Mutating a nanobody against a HicA family toxin

A glutamate on a helix stood out in a binding site otherwise made of strands and loops. It belonged to the target, a HicA family addiction module toxin from Burkholderiaceae. All structures and binding changes here were computational predictions, not experimental observations.

Target sequence: MSVPADLTWDEFVGALEAVGFTEMSNSGGSHRTFIHANGKKLSGMVKPHSPPLVRRYLIREAIAFLIEHNFIEGN

Starting nanobody: QVQLVESGGGLVQTGDSLRLSCAASGRTSGIFIMGWFRQAPGKERELVAAINLKLGSTYYADFAKGRFTISRDNAKNMLYLRMSSLKPEDTAVYYCAAIDRSSRSDYSQPYEYWGQGTQVTVSS

Predicted structure:
Amino acid sequence: MSVPADLTWDEFVGALEAVGFTEMSNSGGSHRTFIHANGKKLSGMVKPHSPPLVRRYLIREAIAFLIEHNFIEGN
Amino acid sequence: QVQLVESGGGLVQTGDSLRLSCAASGRTSGIFIMGWFRQAPGKERELVAAINLKLGSTYYADFAKGRFTISRDNAKNMLYLRMSSLKPEDTAVYYCAAIDRSSRSDYSQPYEYWGQGTQVTVSS
């Protein structure tokens, strides 16, 4: 699985929703937390301002988390 | 503040079916995930099934897949767990639990609200 260079925040959120994660309410700031019904949470995601592109290292971190917890398959 | 009250537990035989209910009341508008947990004597509480009320997706523990069905009646603020093909290993106290979208996102475990539990006992 390759890490896209130009993934928007909305696309990132959509991908997380596809595997069952929902964004928690924003309490301010740029940091976001996503929760799955099984109790796992993905924290520390940073919503980009402008351009609306998610930093590649965050995408890699999210993918690694999803593989580690068996939400998606690794290589 | 959310209150969760479970009902429908009881003594049943191996192979029986049973439906648990959970009534939610109070400030429920922020609740977006509800689930069922169980705890057998001497064991840790474990997730059985959960439903994301926003996405409609469901999650089941491996032992529940194919035997248990979680569902929600949004109009009545009710959560259900239909359990079929029950086994003695399913004997436990079953808890209804919920996650509020506006609760502390840094909370160490995400399920903030819990019911008192309902006992399910499956005899051989």
């Amino acid at each position: 699985m390759s890490v896209p260079a130009d993934l928007t925040w909305d696309e990132f959120v959509g991908a997380l929703e596809a595997v069952g994660f929902t964004e928690m309410s924003n309490s301010g700031g740029s940091h976001r937390t996503f929760i799955h019904a099984n109790g796992k949470k993905l924290s520390g995601m940073v919503k980009p301002h402008s351009p609306p592109l998610v930093r590649r290292y965050l995408i890699r971190e999210a993918i690694a988390f999803l593989i580690e917890h068996n939400f998606i398959e690794g290589n | 503040q959310v209150q969760l009250v479970e009902s429908g537990g009881g003594l049943v035989q191996t192979g029986d079916s049973l439906r648990l209910s959970c009534a939610a009341s109070g400030r429920t508008s922020g609740i977006f995930i509800m689930g069922w947990f169980r705890q057998a004597p001497g064991k840790e509480r474990e997730l059985v099934a959960a439903i994301n009320l926003k996405l409609g997706s469901t999650y089941y523990a491996d032992f529940a897949k194919g035997r248990f069905t979680i569902s929600r009646d949004n109009a009545k603020n009710m959560l259900y767990l239909r359990m079929s093909s029950l086994k003695p290993e399913d004997t436990a106290v079953y808890y209804c639990a919920a996650i509020d979208r506006s609760s502390r996102s840094d909370y160490s475990q995400p399920y903030e609200y819990w019911g008192q539990g309902t006992q399910v006992t499956v005899s051989s």

Numbering ran sequentially along each chain, not by an antibody scheme, and residues belong to the binder unless assigned to the target. Each variant was made from and compared with the working design, the best so far.

Ile33 to Thr, Leu55 to Arg, Ser103 to Glu and Asp106 to Arg yielded a binder predicted to grip the target less firmly. Ile33 had rested on target Ala37, and Leu55 on target Glu17 and Gly20, while the other two residues hardly reached the surface. The variant could not be placed reliably, so lost nonpolar packing was only a plausible cause.

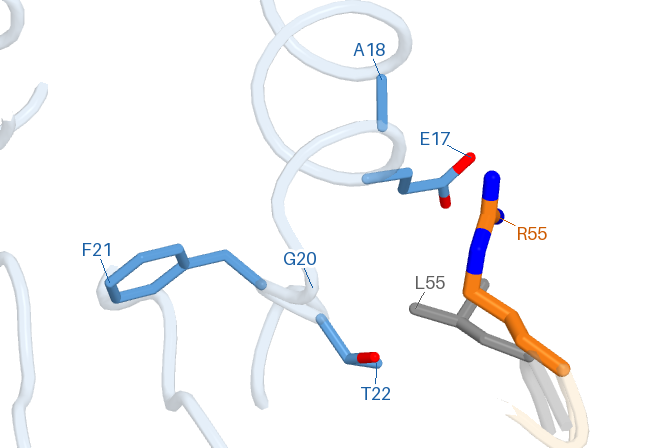
Leu55 to Arg, overlaid on the earlier pose, with the old side chain gray, the new one orange and target residues, including Glu17 and Gly20, blue. The close-ups each come from a single predicted structure, whose polar contacts are dashed; the text counts only contacts that most of the models share.

With Phe32 to Met, Tyr59 to Leu and Arg101 to Lys, affinity was expected to increase. Met32 kept target Thr22 and exchanged target Met24 for Ile35, while Leu59 kept target Asn38 and exchanged target His36 for Ala37. Lys101 retained only the backbone pairing with target Ser25. Aliphatic side chains may have fitted this patch better, though no mutation was isolated. This became the working design.

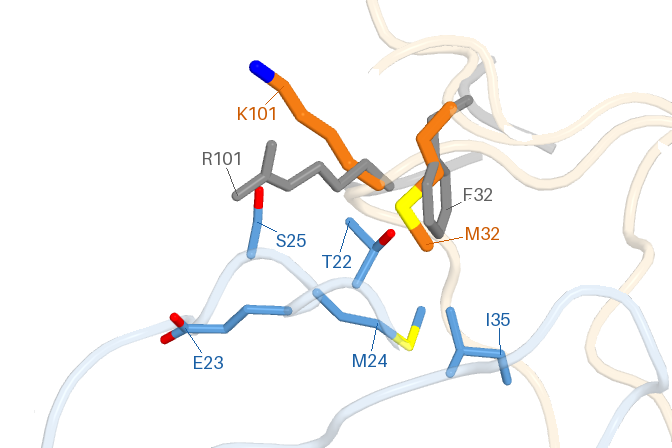
Phe32 to Met and Arg101 to Lys beside target Thr22, Met24, Ser25 and Ile35.

As I read the prediction, Ile33 to Asn, Leu55 to Lys, Ser102 to Gln and Tyr107 to Gln were a large loss for binding. Ser102 and Tyr107 had only grazed the target in the working design. No dependable pose emerged, but I suspected the polar replacements facing target Ala37 and Gly20, which offer no side-chain hydrogen bonds.

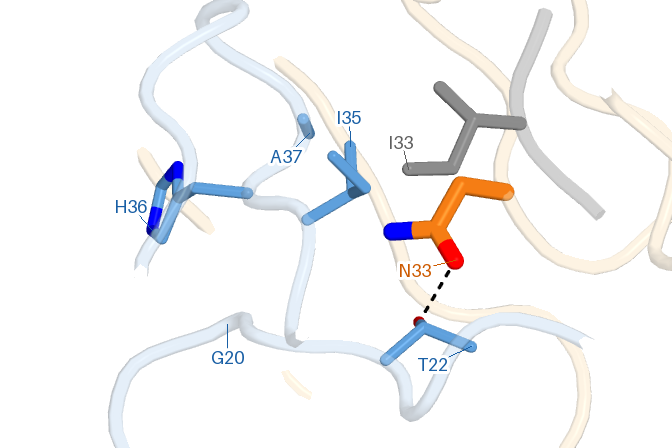
Ile33 to Asn near target Thr22, Ile35 and Ala37.

Modeling suggested that, upon mutating Ser103 to Gly, Tyr107 to Thr, Ser108 to Asp and Gln109 to Asn, the binder gained affinity. The Thr107 backbone hydrogen-bonded to target Lys41, which tyrosine had merely brushed. Gly103 and Asp108 made marginal contact, and Asn109 nothing steady. The CDR3 loop may have settled better, with aspartate complementing nearby target lysines. All four mutations were carried forward.

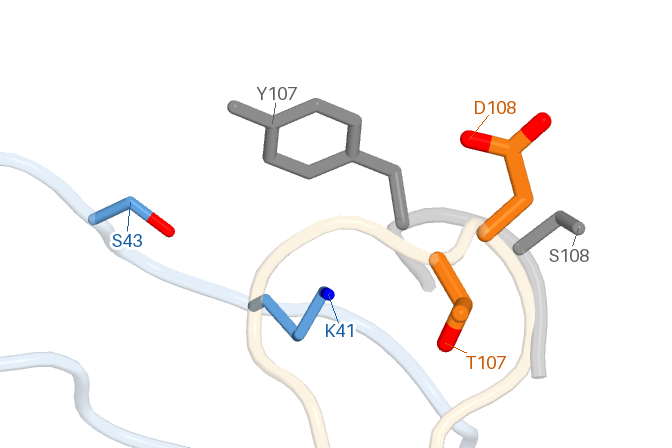
Tyr107 to Thr and Ser108 to Asp with target Lys41 and Ser43.

Met32 to Tyr, Leu59 to Ile, Thr107 to Ala and Pro110 to Leu gave a binder with a weaker predicted grip. Tyr32 lost target Ile35, Ala107 lost the hydrogen bond to target Lys41, and a salt bridge between binder Lys54 and target Glu17 disappeared. New packing, including Ile59 against target His36 and Leu110 against target Lys41, apparently did not compensate.

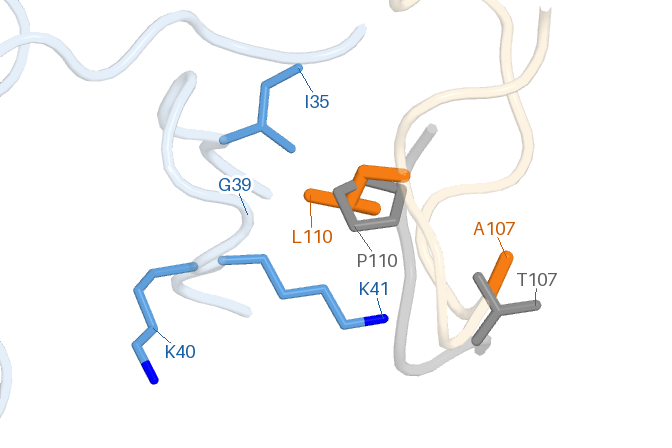
Pro110 to Leu and Thr107 to Ala near target Ile35, Gly39 and Lys41.

After Ile33 to Thr and Leu55 to Tyr, affinity was expected to fall sharply. The binder shifted, with Thr33 leaving target Ala37 to hydrogen-bond with target Thr22, and Tyr55 lying against target Gly14, Glu17 and Ala18. Ser57 gained hydrogen bonds to the target backbone, but Asn52 lost its bond to target Thr22 and Met32 lost target Ile35. The new contacts seemed a poor trade for the original seating.

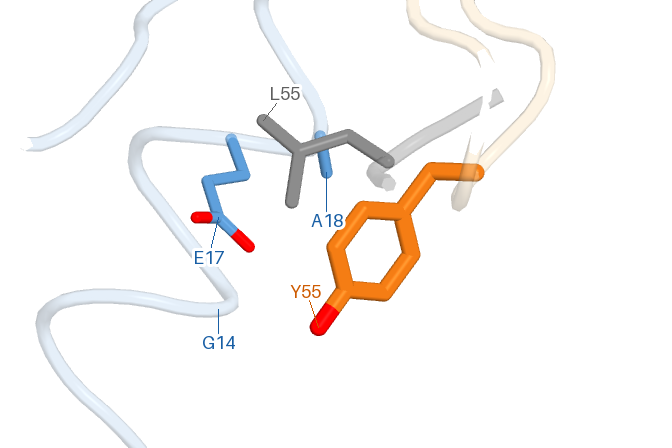
Leu55 to Tyr by target Gly14, Glu17 and Ala18, with the old binder overlaid on the new pose.

On my reading of the model, Ile33 to Gly with Asp100 to Thr was a major setback for binding. Glycine removed the side chain that had covered target Ala37, whereas Asp100 had only skimmed target Met24. A cavity at position 33 was a reasonable guess, with no trustworthy structure to confirm it.

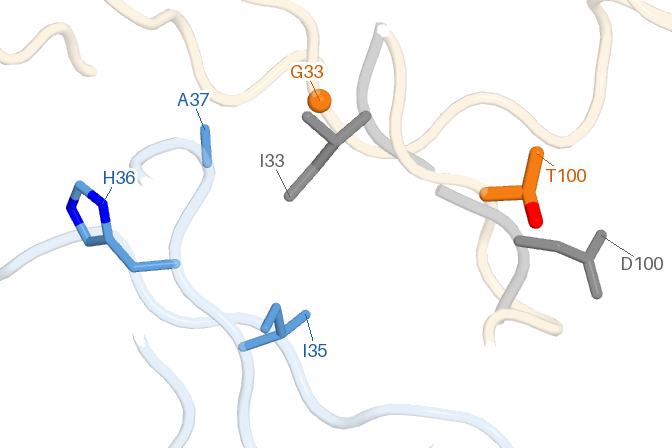
Ile33 to Gly and Asp100 to Thr with target Ile35, His36 and Ala37.

The calculations indicated that, with Leu55 to Ile, Arg104 to Ile and Asp108 to Ile, the binder lost affinity. Ile55 still met target Glu17 and Gly20, Ile108 still grazed target Gly39, and position 104 lost only a faint contact with target Lys41. These small differences did not explain the result.

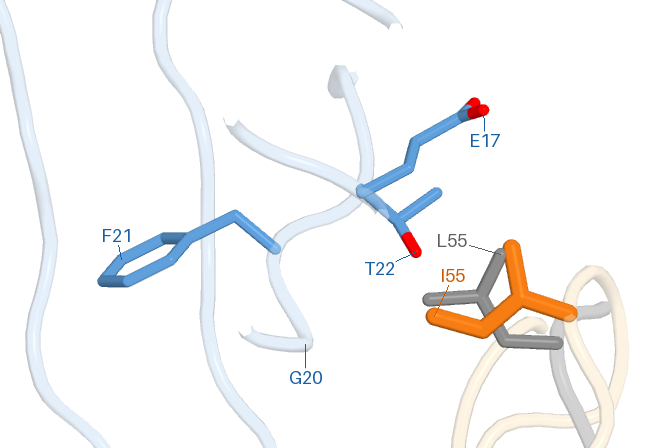
Leu55 to Ile beside target Glu17 and Gly20.

Leu55 to Gly, Leu59 to Glu, Gly103 to Leu and Thr107 to Val produced a binder predicted to hold on far less firmly. Gly55 had no side chain to lay against target Glu17 and Gly20, and Glu59 put a charge where leucine had covered target Ala37 and Asn38. Either could have been costly, as could disturbing the Thr107 bond to target Lys41, but the new contacts were uncertain.

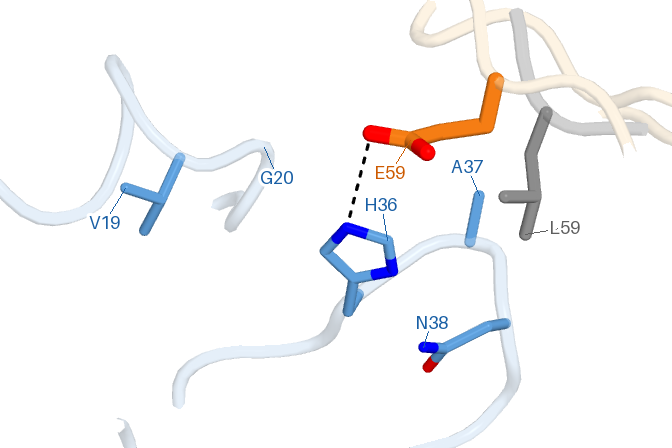
Leu59 to Glu near target His36, Ala37 and Asn38.

With Lys54 to Ile, Leu55 to Arg, Leu59 to Tyr and Gly103 to Ser, affinity was expected to drop steeply. Ile54 could not keep the salt bridge to target Glu17, and arginine next door evidently offered no rescue. Tyr59 and Ser103 restored starting residues. Without a credible pose, I could only note that Leu55 had again been replaced in a losing variant.

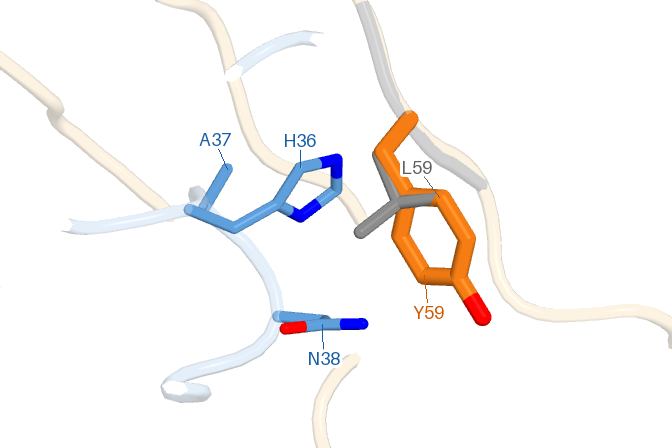
Leu59 to Tyr, overlaid on the earlier pose, by target His36, Ala37 and Asn38.

As I saw the prediction, Ile99 to His, Lys101 to Pro, Pro110 to Leu and Tyr111 to Trp were a heavy loss for binding. Ile99 and Pro110 had leaned on target Ile35, and Tyr111 had hydrogen-bonded to the backbone of target Ala37. Tryptophan lacks that hydroxyl, and proline, having no amide hydrogen, might have broken the backbone pairing with target Ser25. The variant's placement remained unresolved.

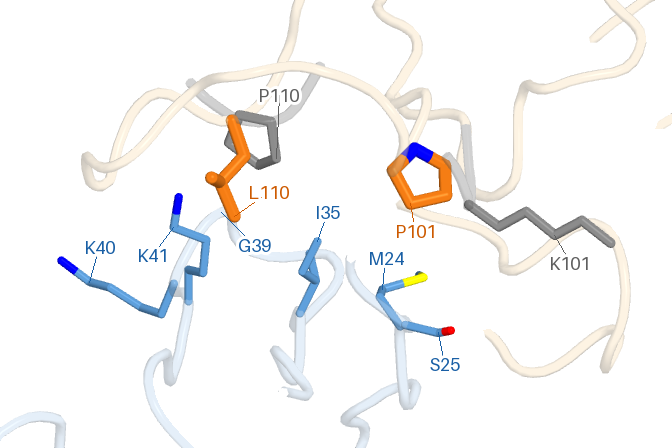
Pro110 to Leu and Lys101 to Pro with target Ser25, Ile35 and Gly39.

Modeling suggested that, upon changing Ile99 to Phe and Ser105 to Ala, the binder lost much of its affinity. A phenyl ring may have crowded target Ile35. Ser105 had bonded to target Lys41 through its backbone, which alanine retains, so any harm there was probably indirect. No reliable structure distinguished these possibilities.

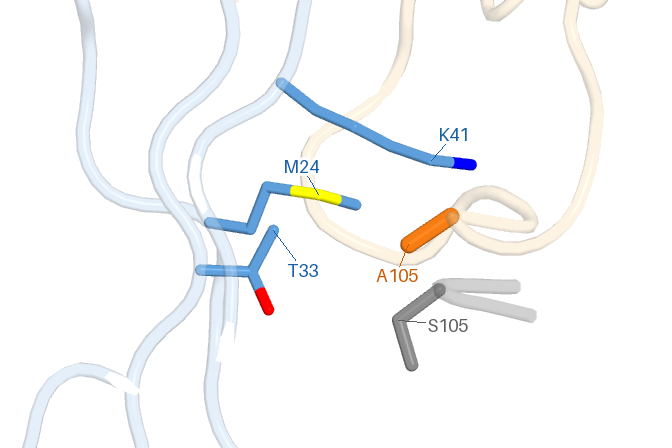
Ser105 to Ala near target Met24, Thr33 and Lys41.

Leu55 to Arg, Ser105 to Asn, Pro110 to Thr and Tyr111 to Met yielded a binder with a much weaker computed grip. Methionine could not reproduce the tyrosine's hydrogen bond to target Ala37. The packing of Leu55 on target Gly20 and of Pro110 on target Ile35 was also at risk, though the model settled on no clear arrangement.

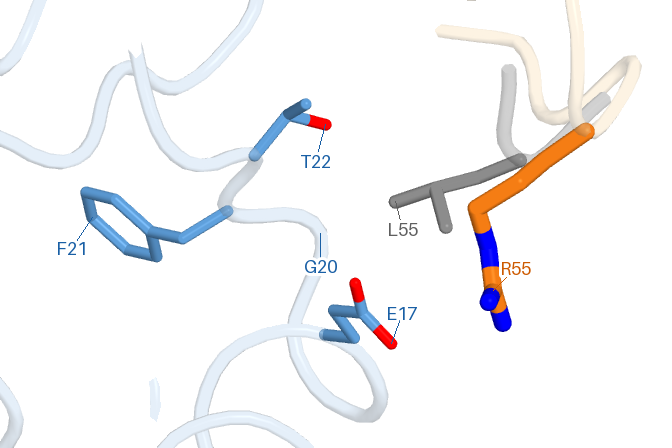
Leu55 to Arg, overlaid on the earlier pose, near target Glu17, Gly20 and Thr22.

Given Lys54 to Thr and Pro110 to Asn, affinity was expected to rise. Thr54 gave up the salt bridge to target Glu17 and nestled against target Thr22. Asn110 hydrogen-bonded to the backbone of target Gly39 through both backbone and side chain, and lay against target Lys41. Glycine's accessible backbone plausibly suited an amide partner, although the two mutations shared the credit. Ile33 also gained target Ile35, Ala50 met target Ala37, and Gly103 replaced Thr107 in bonding to target Lys41. This became the working design.

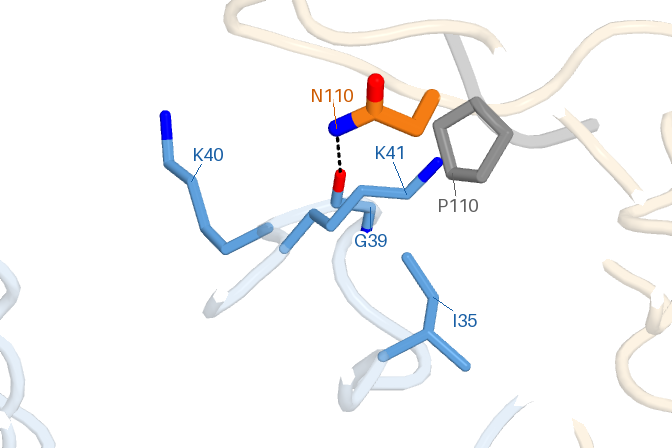
Pro110 to Asn beside target Ile35, Gly39, Lys40 and Lys41.

Going by the model, I took Leu59 to Gly with Asp108 to Arg as a large loss for binding. Glycine stripped away the side chain covering target Ala37 and Asn38. The Asp108 backbone had by then bonded to target Lys40, so arginine might have brought like charges together. Both ideas lacked a dependable pose to support them.

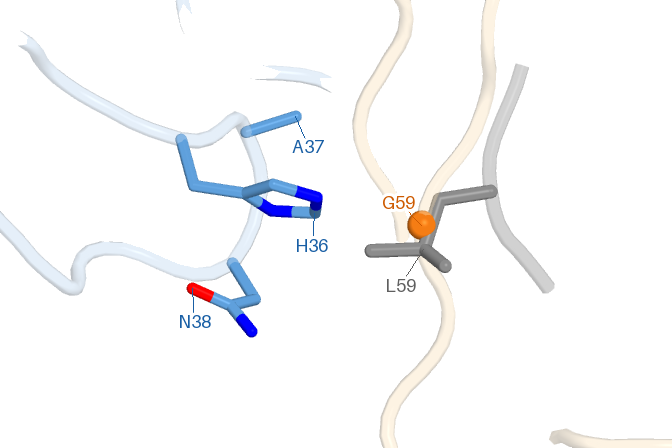
Leu59 to Gly near target His36, Ala37 and Asn38.

The calculations suggested that, following Leu55 to Thr, Ile99 to Val, Ser105 to Gly and Asn110 to His, the binder lost a great deal of affinity. The smaller residues at 55 and 99 may have fallen short of target Gly20 and Ile35, and histidine may not have matched asparagine's bonding to target Gly39. The complex was too uncertain to check.

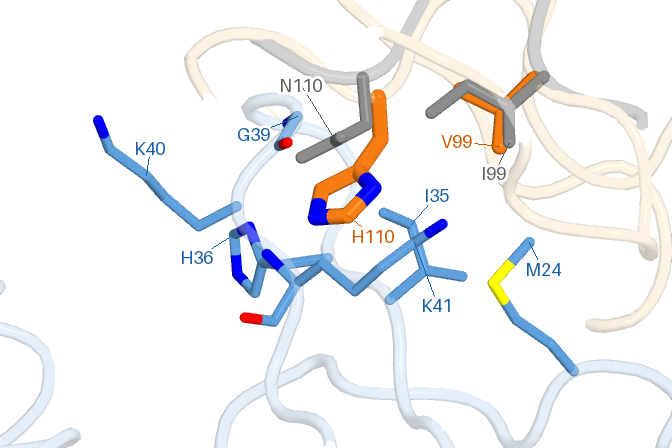
Asn110 to His and Ile99 to Val, overlaid on the earlier pose, with target Ile35, Gly39 and Lys41.

Met32 to Phe, Asn109 to Gln and Asn110 to Pro, all reversions, gave a binder predicted to grip less firmly. Phe32 kept target Thr22 but lost target Met24 and Ile35. Pro110 rested on target Ile35 and Gly39 without asparagine's hydrogen bonds, and Ile33 and Ile99 both lost target Ile35. Since position 109 hardly met the target, this pointed toward Met32, Asn110 or both as useful.

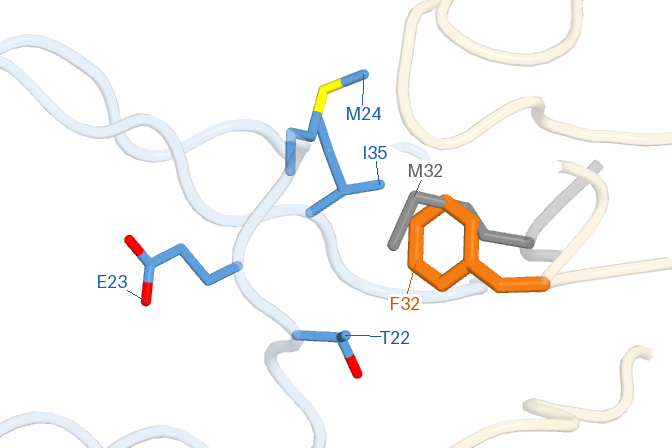
Met32 to Phe beside target Thr22, Met24 and Ile35.

With Ile99 to Val, Lys101 to Ile and Tyr111 to Ile, affinity was expected to decrease greatly. Valine offered less bulk to target Ile35, branched Ile101 might have strained the pairing with target Ser25, and Ile111 had no hydroxyl for the backbone of target Ala37. These remained inferences, as no convincing pose was found.

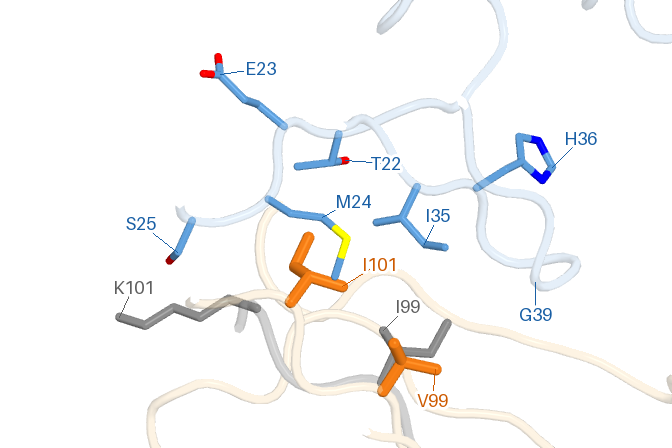
Lys101 to Ile and Ile99 to Val near target Met24, Ser25 and Ile35.

The best design overall was the one completed by Lys54 to Thr and Pro110 to Asn, which also carried Met32, Leu59, Lys101, Gly103, Thr107, Asp108 and Asn109 from earlier variants. It was predicted to bind far better than the starting nanobody, with moderate confidence in its modeled interface.

Final sequence: QVQLVESGGGLVQTGDSLRLSCAASGRTSGIMIMGWFRQAPGKERELVAAINLTLGSTLYADFAKGRFTISRDNAKNMLYLRMSSLKPEDTAVYYCAAIDKSGRSDTDNNYEYWGQGTQVTVSS

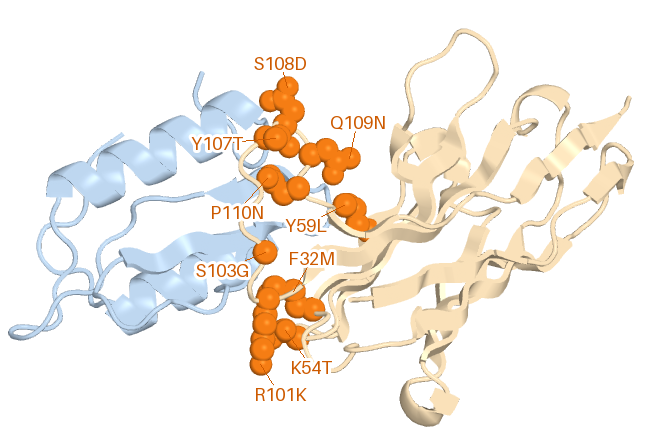
The whole final complex, with the target pale blue, the binder pale orange and side chains that differ from the start as orange spheres.

The predictions favored medium-sized nonpolar side chains over much of the site: Met32, Ile33 and Ile99 around target Ile35, Leu59 over target Ala37 and Asn38, and Leu55 against target Glu17 and Gly20. At target Thr22, they favored a design with a hydrogen bond from Asn52 and packing from Thr54, so the salt bridge to target Glu17 appeared dispensable. In CDR3 they favored side chains able to bond to the target backbone, Asn110 at target Gly39 and Tyr111 at target Ala37. That loop's own backbone engaged target Ser25 from position 101, target Lys41 from 103 and 105, and target Lys40 from 108.

The predictions disfavored every variant that replaced Ile33, Leu55, Ile99 or Tyr111, introduced an aromatic ring at 32, or put glycine or glutamate at 59. Because mutations always came in groups, these were patterns rather than isolated effects. Taken together, they favored keeping the aliphatic contacts snug and placing polar groups where the target's backbone could accept them.